The target is FabZ, a bacterial 3-hydroxyacyl-[acyl-carrier-protein] dehydratase.

Target sequence: MRWFWIDRFIEFKHGVSAKAVKNVSLSEEHLHDHFPGFPVMPGSLMIEGMAQTGGILLGQTHGFKHMVILAKVPKMTFHSWAMPGDQLVYTAELVEAREEGGMVNVNAKCGDRLVAEGEIVFAHVDPAQAGSMPNQKNVVEFALQSIMDVGMAGDGSAAPAVK

Starting minibinder sequence: GIEFIKLLEKLEGVFEIDDELTDEEVEEEIEEEIEEIVDELEEEYGDEFTEERYDELFDFAMYESMDVYETLKKYETNLTNHLFPNFLLNQ

In silico complex, binder last:
Amino acid sequence: MRWFWIDRFIEFKHGVSAKAVKNVSLSEEHLHDHFPGFPVMPGSLMIEGMAQTGGILLGQTHGFKHMVILAKVPKMTFHSWAMPGDQLVYTAELVEAREEGGMVNVNAKCGDRLVAEGEIVFAHVDPAQAGSMPNQKNVVEFALQSIMDVGMAGDGSAAPAVK
Amino acid sequence: GIEFIKLLEKLEGVFEIDDELTDEEVEEEIEEEIEEIVDELEEEYGDEFTEERYDELFDFAMYESMDVYETLKKYETNLTNHLFPNFLLNQ
């Protein structure tokens, strides 16, 4: 499952913003291979997680009729690092959505500690032109289920009544 | 331990793509920036900052920064290939 760099959504505000989580585990192979002796979550993989959070937010605005691809990261600032045992919370805020693509502001936090922040630009691509990207369908199915799970929990309707 | 965590917290950077620079020029700028940061940390924490620790922190920062830079560059390449399939013939 190399196309999933987030574990699940924890908040999803249609057309506005989203939050997703990534738990960092010592058992993850990439932590052991990235830089021996310093088991940190790679910055490049945090960018992927933030991009999936923002890309799914953008894709939801048009019902995923376009493939959403990461086009550019104009700026990304790292303030600290995430380590095994941390939970990264990715926040994406929709800045602009157009027919040709969109832009989000993103950040990554561990608790109150700001880890990273930046901007991500996406392009919309017709499925016919993007026929060489077979994993997008699986990402859309994951996104729809995870968004539904947040909606069921977010208004308390899934919680049983207590006397 | 906690001293090392404080040293890591002082490592930060801004990653941007500059089309006017070569990969080698970007690497040199990153290296210079990292040297400045690690030199400042060494000066601030000198008695507990061995040459081995200097090298470990510098190598970590270089590896991570270059990995991020290469990832950002890969995204722009992928965009070109998907949106303008004949674009590569003109470059």

All structures and binding outcomes here are computational predictions, not measurements.

## Trial 1: L72A

With L72A, predicted affinity decreases. Binder Leu72, in helix 3, rests against target Val73. Alanine keeps that contact in a shifted pose, but probably buries less hydrophobic surface. The starting design remains the incumbent, the best so far.

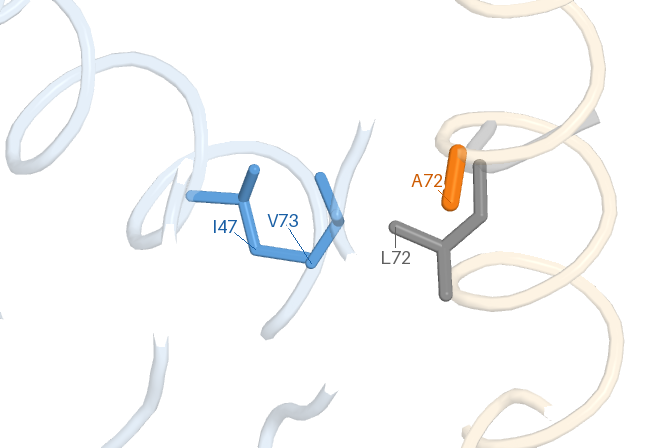
L72A near target Ile47 and Val73, with the old side chain gray, the new one orange and target residues blue. Dashes in these pictures mark polar contacts in a single prediction; the text follows the consensus of the predictions, so the two can differ.

## Trial 2: V68A

Swapping in V68A is expected to make a much weaker binder. Val68, also in binder helix 3, sits against target Gly43 and Phe78. The alanine variant cannot be placed reliably, suggesting that this spot needs more than a methyl group.

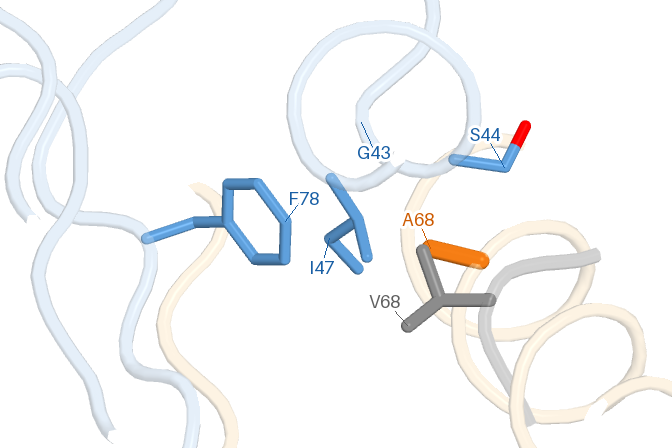
V68A with target Gly43, Ser44, Ile47 and Phe78.

## Trial 3: L8Y

Judged against the incumbent, the L8Y variant's modelled hold is looser. Leu8 in binder helix 1 leans on target Trp81. Tyrosine's rigid ring may fit poorly here, though the pose is too uncertain to show its contacts.

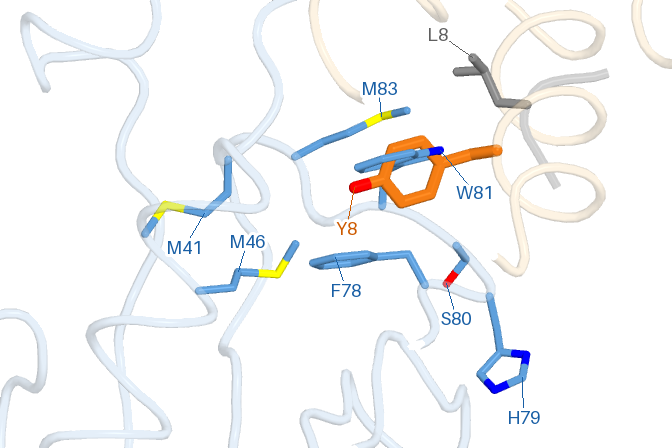
L8Y overlaid on the earlier pose, near target Phe78, Trp81 and Met83.

## Trial 4: E64P

For predicted binding, E64P is highly detrimental. Binder Glu64 hydrogen-bonds to the target's His34 and Gly43 backbone, and touches its Pro42 and Trp81. The variant has no dependable pose. Proline lacks a backbone amide hydrogen and probably disrupts helix 3.

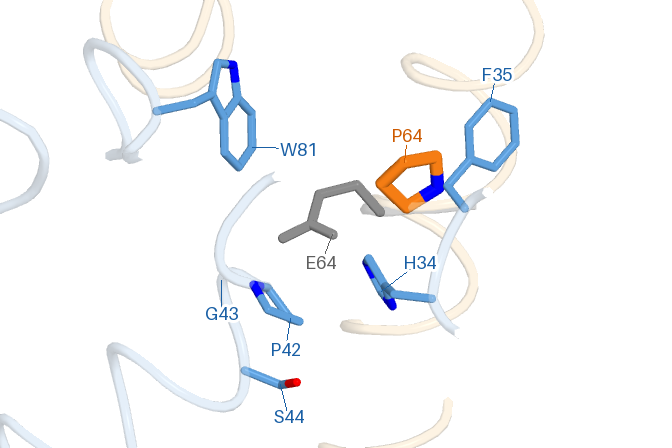
E64P overlaid on the earlier pose, near target His34, Pro42, Gly43 and Trp81.

## Trial 5: V14L

The computed effect of V14L is unfavorable. Val14, in a binder loop, lies against target Lys75, whereas leucine finds no lasting partner, although binder Leu79 gains contact with target Ile69. A side chain that branches close to the backbone may suit this loop better.

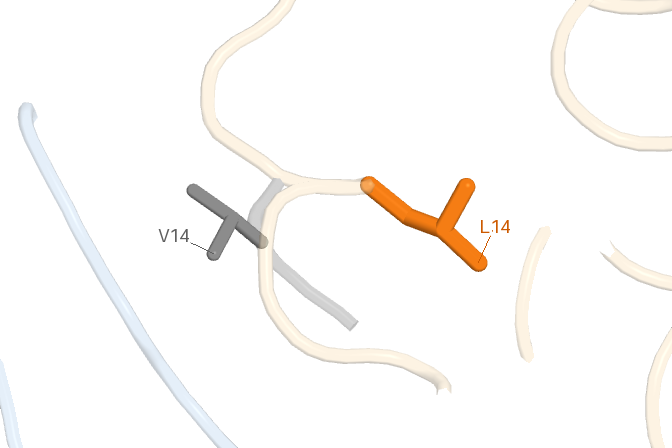
V14L, with the old binder overlaid on the new pose.

## Trial 6: D59L+V68Y+H82M

With D59L+V68Y+H82M, predicted affinity falls sharply. Beforehand, binder Asp59 grazes target Phe35, Val68 meets target Gly43 and Phe78, and His82 in helix 4 meets target Ile69 and Met133. Afterward, no trustworthy pose emerges. Crowding by tyrosine is plausible, but no substitution can be blamed individually.

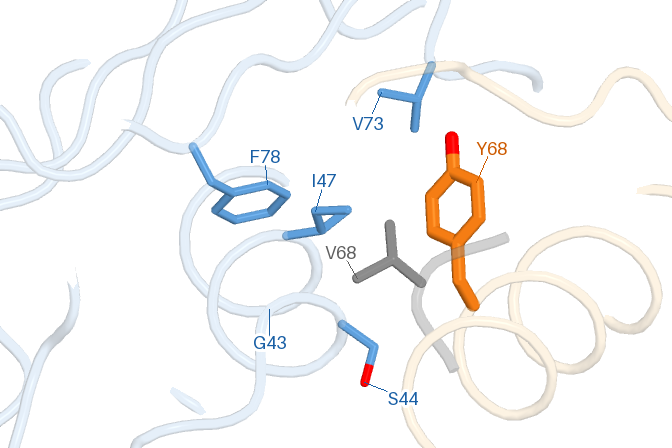
V68Y with target Gly43, Ser44, Ile47, Val73 and Phe78.

## Trial 7: G13F+Y54K+T71I

Swapping in G13F+Y54K+T71I is expected to leave binding about equal. In a shifted pose, binder loop residue 13 keeps its backbone hydrogen bond to target Phe78 and adds contact with target Trp81. In helix 3, position 54 stays off the interface, while isoleucine, like Thr71, touches target Ser44. The changes could be neutral or cancel out, and none is kept.

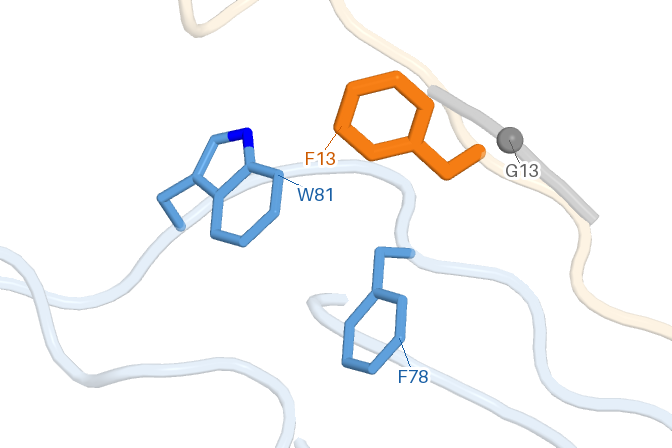
G13F with target Phe78 and Trp81.

## Trial 8: L8M

Against the incumbent, the L8M variant's modelled hold is neither firmer nor looser. The pose moves, and binder residue 8 exchanges target Trp81 for Val40. Flexible, nonpolar methionine seems to adapt where tyrosine does not. Leucine stays.

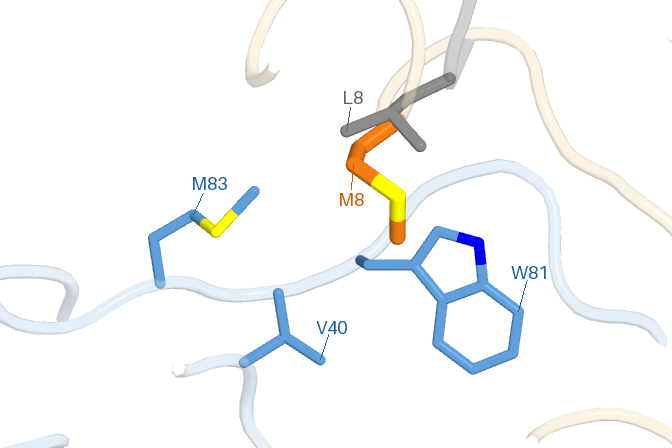
L8M with target Val40, Trp81 and Met83.

## Trial 9: V14T

For predicted binding, V14T is beneficial. Threonine keeps valine's contact with target Lys75, and also touches and hydrogen-bonds to target Thr77. Binder Leu57 gains contact with target Phe38. Unlike leucine, threonine preserves valine's shape while offering a hydroxyl to a polar neighbor on the target strand, which likely explains the gain. This variant becomes the incumbent.

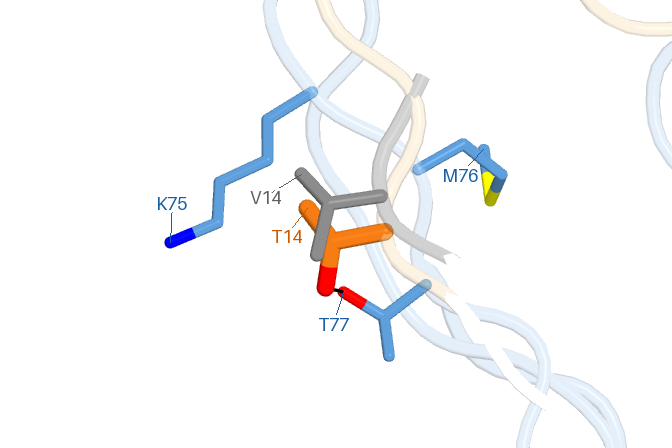
V14T with target Lys75, Met76 and Thr77.

## Trial 10: E64V

The computed effect of E64V is favorable, and it is carried forward. Valine retains contact with target Trp81 but gives up glutamate's hydrogen bonds to target His34 and Gly43. As the pose shifts, binder Asp67 bonds to the backbone of target Gly43 and Ser44, and binder Leu8 reaches target Phe38, while binder Ile5, Leu11 and Glu56 lose contacts. Glutamate's bonds thus appear replaceable, supporting the idea that proline's problem is helix geometry.

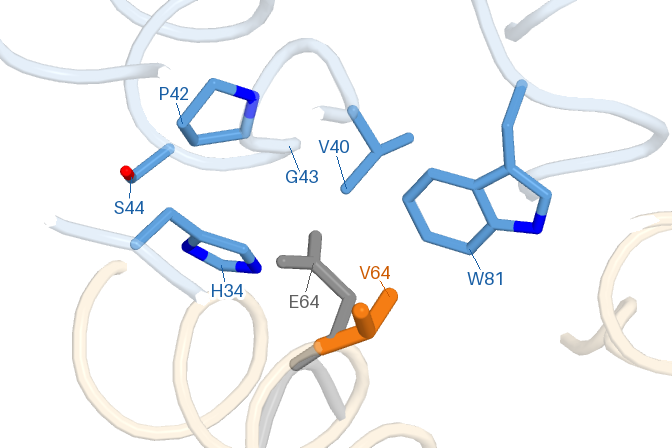
E64V with target His34, Gly43, Ser44 and Trp81.

## Trial 11: E12G

With E12G, predicted affinity drops steeply. Binder loop residue Glu12 lies against target His79, while glycine only brushes target Phe78. Binder Val68, Glu76 and Phe87 also lose contact with target Trp81, Lys72 and Ala123, respectively. Glycine may loosen the loop, at least in this sequence context.

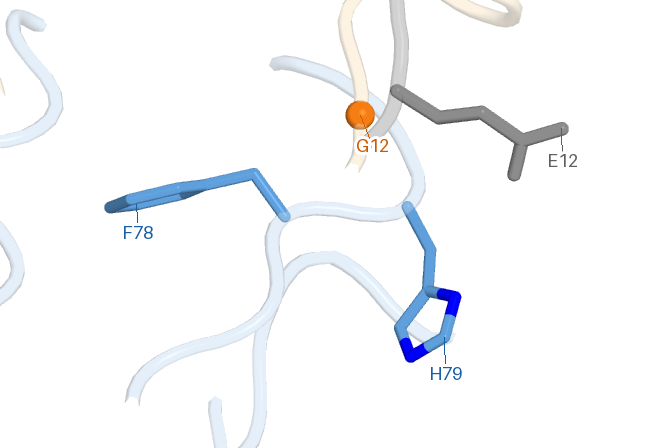
E12G with target Phe78 and His79.

## Trial 12: F49M

Swapping in F49M is expected to give an equally good binder. Neither side chain at this binder loop position steadily engages the target. Binder Leu11 gains contact with target Trp81 without evident benefit, so the incumbent stands.

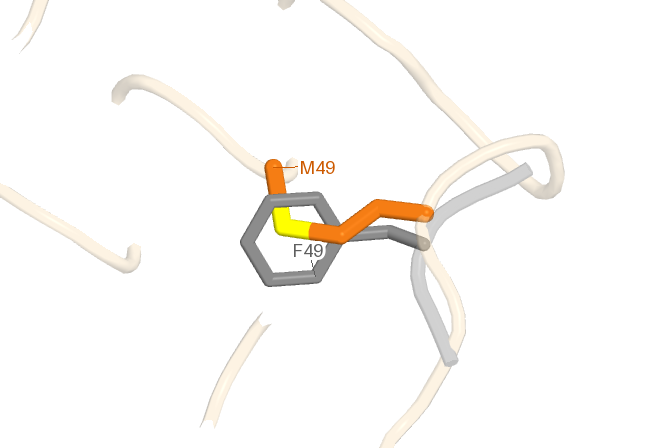
F49M, with no target residue close enough to draw.

## Trial 13: I17V

Compared with the incumbent, the I17V variant's modelled hold is much the same. Both side chains in this binder loop only skim target Pro74, so the lost carbon probably matters little. In the shifted pose, binder Leu11 gains target Trp81 and binder Phe87 loses target Ala123. Isoleucine stays.

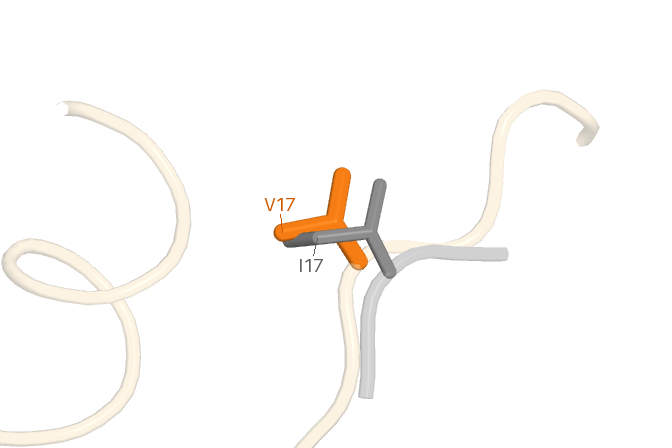
I17V, with no target residue in drawing range.

## Trial 14: L83V

For predicted binding, L83V is neutral and is not kept. Leu83 in binder helix 4 grazes target Ile69 and Val125, whereas valine settles against target Met67 and Met133 in an altered pose. Losses elsewhere may offset this: binder Thr71 leaves target Ile47, and binder Phe87 leaves target Glu100 and Ala123.

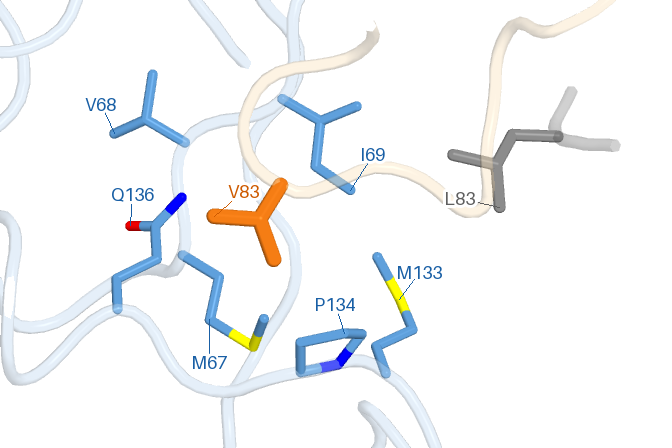
L83V near target Met67, Ile69 and Met133, with the old binder overlaid on the new pose.

## Trial 15: V68I

The computed effect of V68I is neutral. Isoleucine meets the same target residues as valine: Gly43, Phe78 and Trp81. The site apparently accepts an extra carbon without rewarding it, in contrast to the heavy cost of shrinking to alanine. Valine stays.

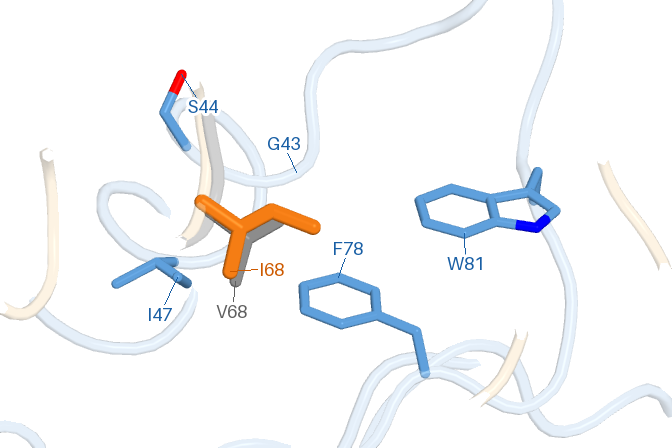
V68I with target Gly43, Phe78 and Trp81.

## Trial 16: I17L

With I17L, affinity is predicted to stay put. Leucine, like binder Ile17, scarcely reaches target Pro74. This peripheral position seems indifferent among the aliphatic side chains tried, and the incumbent is unchanged.

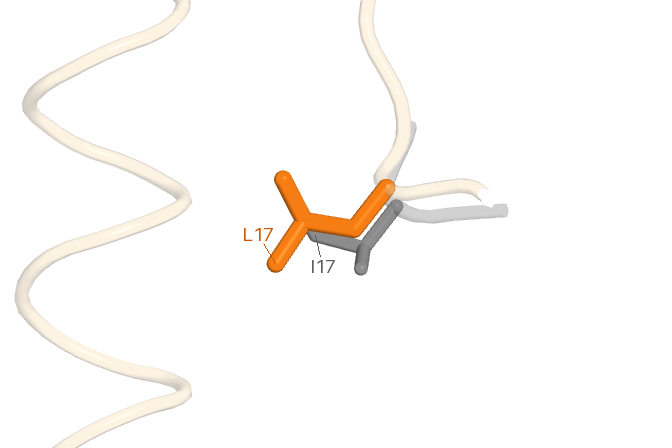
I17L, with no target residue near enough to show.

## Trial 17: E3P+E12G+E76D

Swapping in E3P+E12G+E76D is expected to make a stronger binder, and all three are carried forward. Position 3 in binder helix 1 has no stable target contact before or after. Binder Gly12 gives up target His79 and only brushes target Phe78 and Trp81. In the loop after helix 3, binder Glu76 merely touches target Lys72, whereas the shorter aspartate forms a salt bridge with it.

That charge pairing is a plausible contributor, but it is not tested alone. The contacts do not explain why E12G, so costly by itself, is tolerated here.

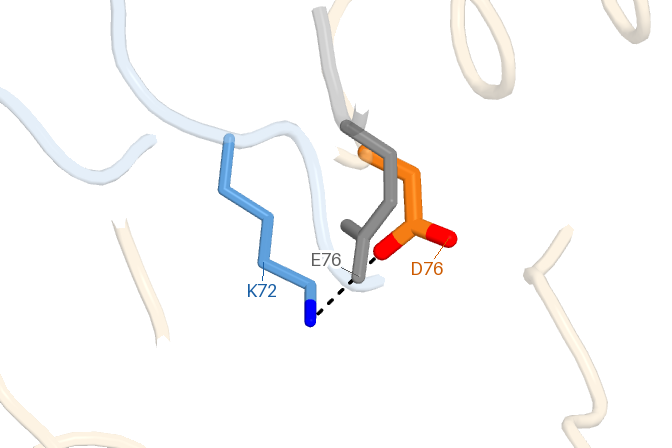
E76D with target Lys72.

## Trial 18: D59F

Judged against the incumbent, the D59F variant's modelled hold is essentially unchanged. Phenylalanine, like Asp59 in binder helix 3, makes only glancing contact with target Phe35. The rings apparently fail to pack closely, and aspartate stays.

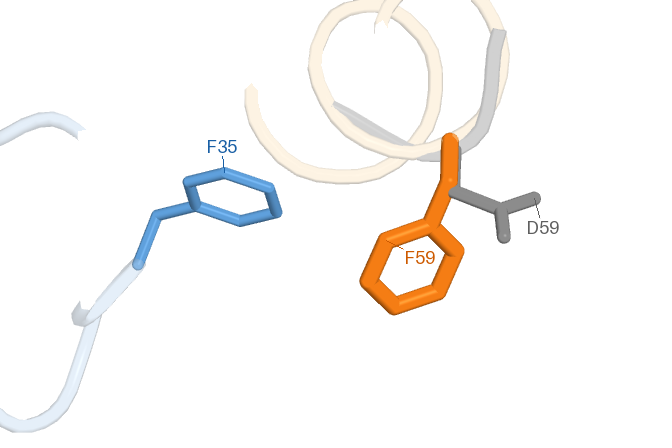
D59F with target Phe35.

## The resulting design and what FabZ favors

The best design carries E3P+E12G+V14T+E64V+E76D. It is predicted to bind far better than the start, with a confidently modelled interface.

Final sequence: GIPFIKLLEKLGGTFEIDDELTDEEVEEEIEEEIEEIVDELEEEYGDEFTEERYDELFDFAMYVSMDVYETLKKYDTNLTNHLFPNFLLNQ

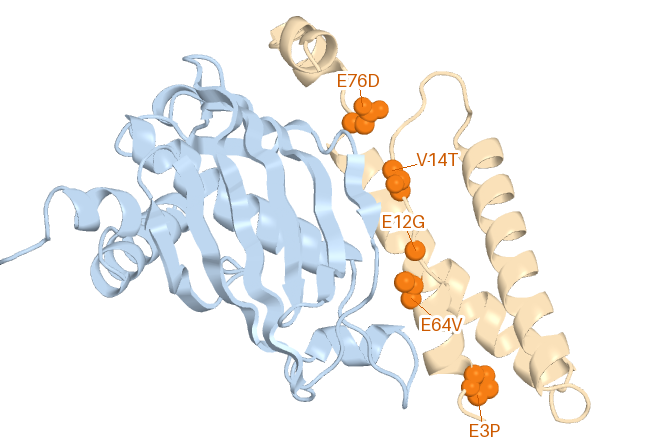
The final complex, with the target pale blue, the binder pale orange and substituted side chains as orange spheres.

The predictions favor hydrophobic cover for the target's Phe35, Phe38, Val40, Phe78 and Trp81, supplied by binder residues including Phe4, Leu8, Phe60, Val64 and Val68. They prefer leucine or methionine at binder position 8, valine at 64, valine or isoleucine at 68, and leucine at 72 against target Val73. Binder Phe84 and Phe87 extend the packing to target Ala123 and Val121.

The favored design also pairs polar groups closely. The backbones of binder Gly13 and Phe15 bond to target Phe78 and Met76, with the small, branched Thr14 bonding to target Thr77. Binder Asp67 engages target Gly43 and Ser44, binder Tyr75 bonds to target Glu48, and binder Asp76 pairs with target Lys72.

In the binder, the predictions argue against alanine at 68 or 72, proline at 64, tyrosine at 8, leucine at 14, E12G on its own and, less certainly, tyrosine at 68. They show little to gain from the hydrophobic substitutions tried at the peripheral positions 17, 49, 59 and 83.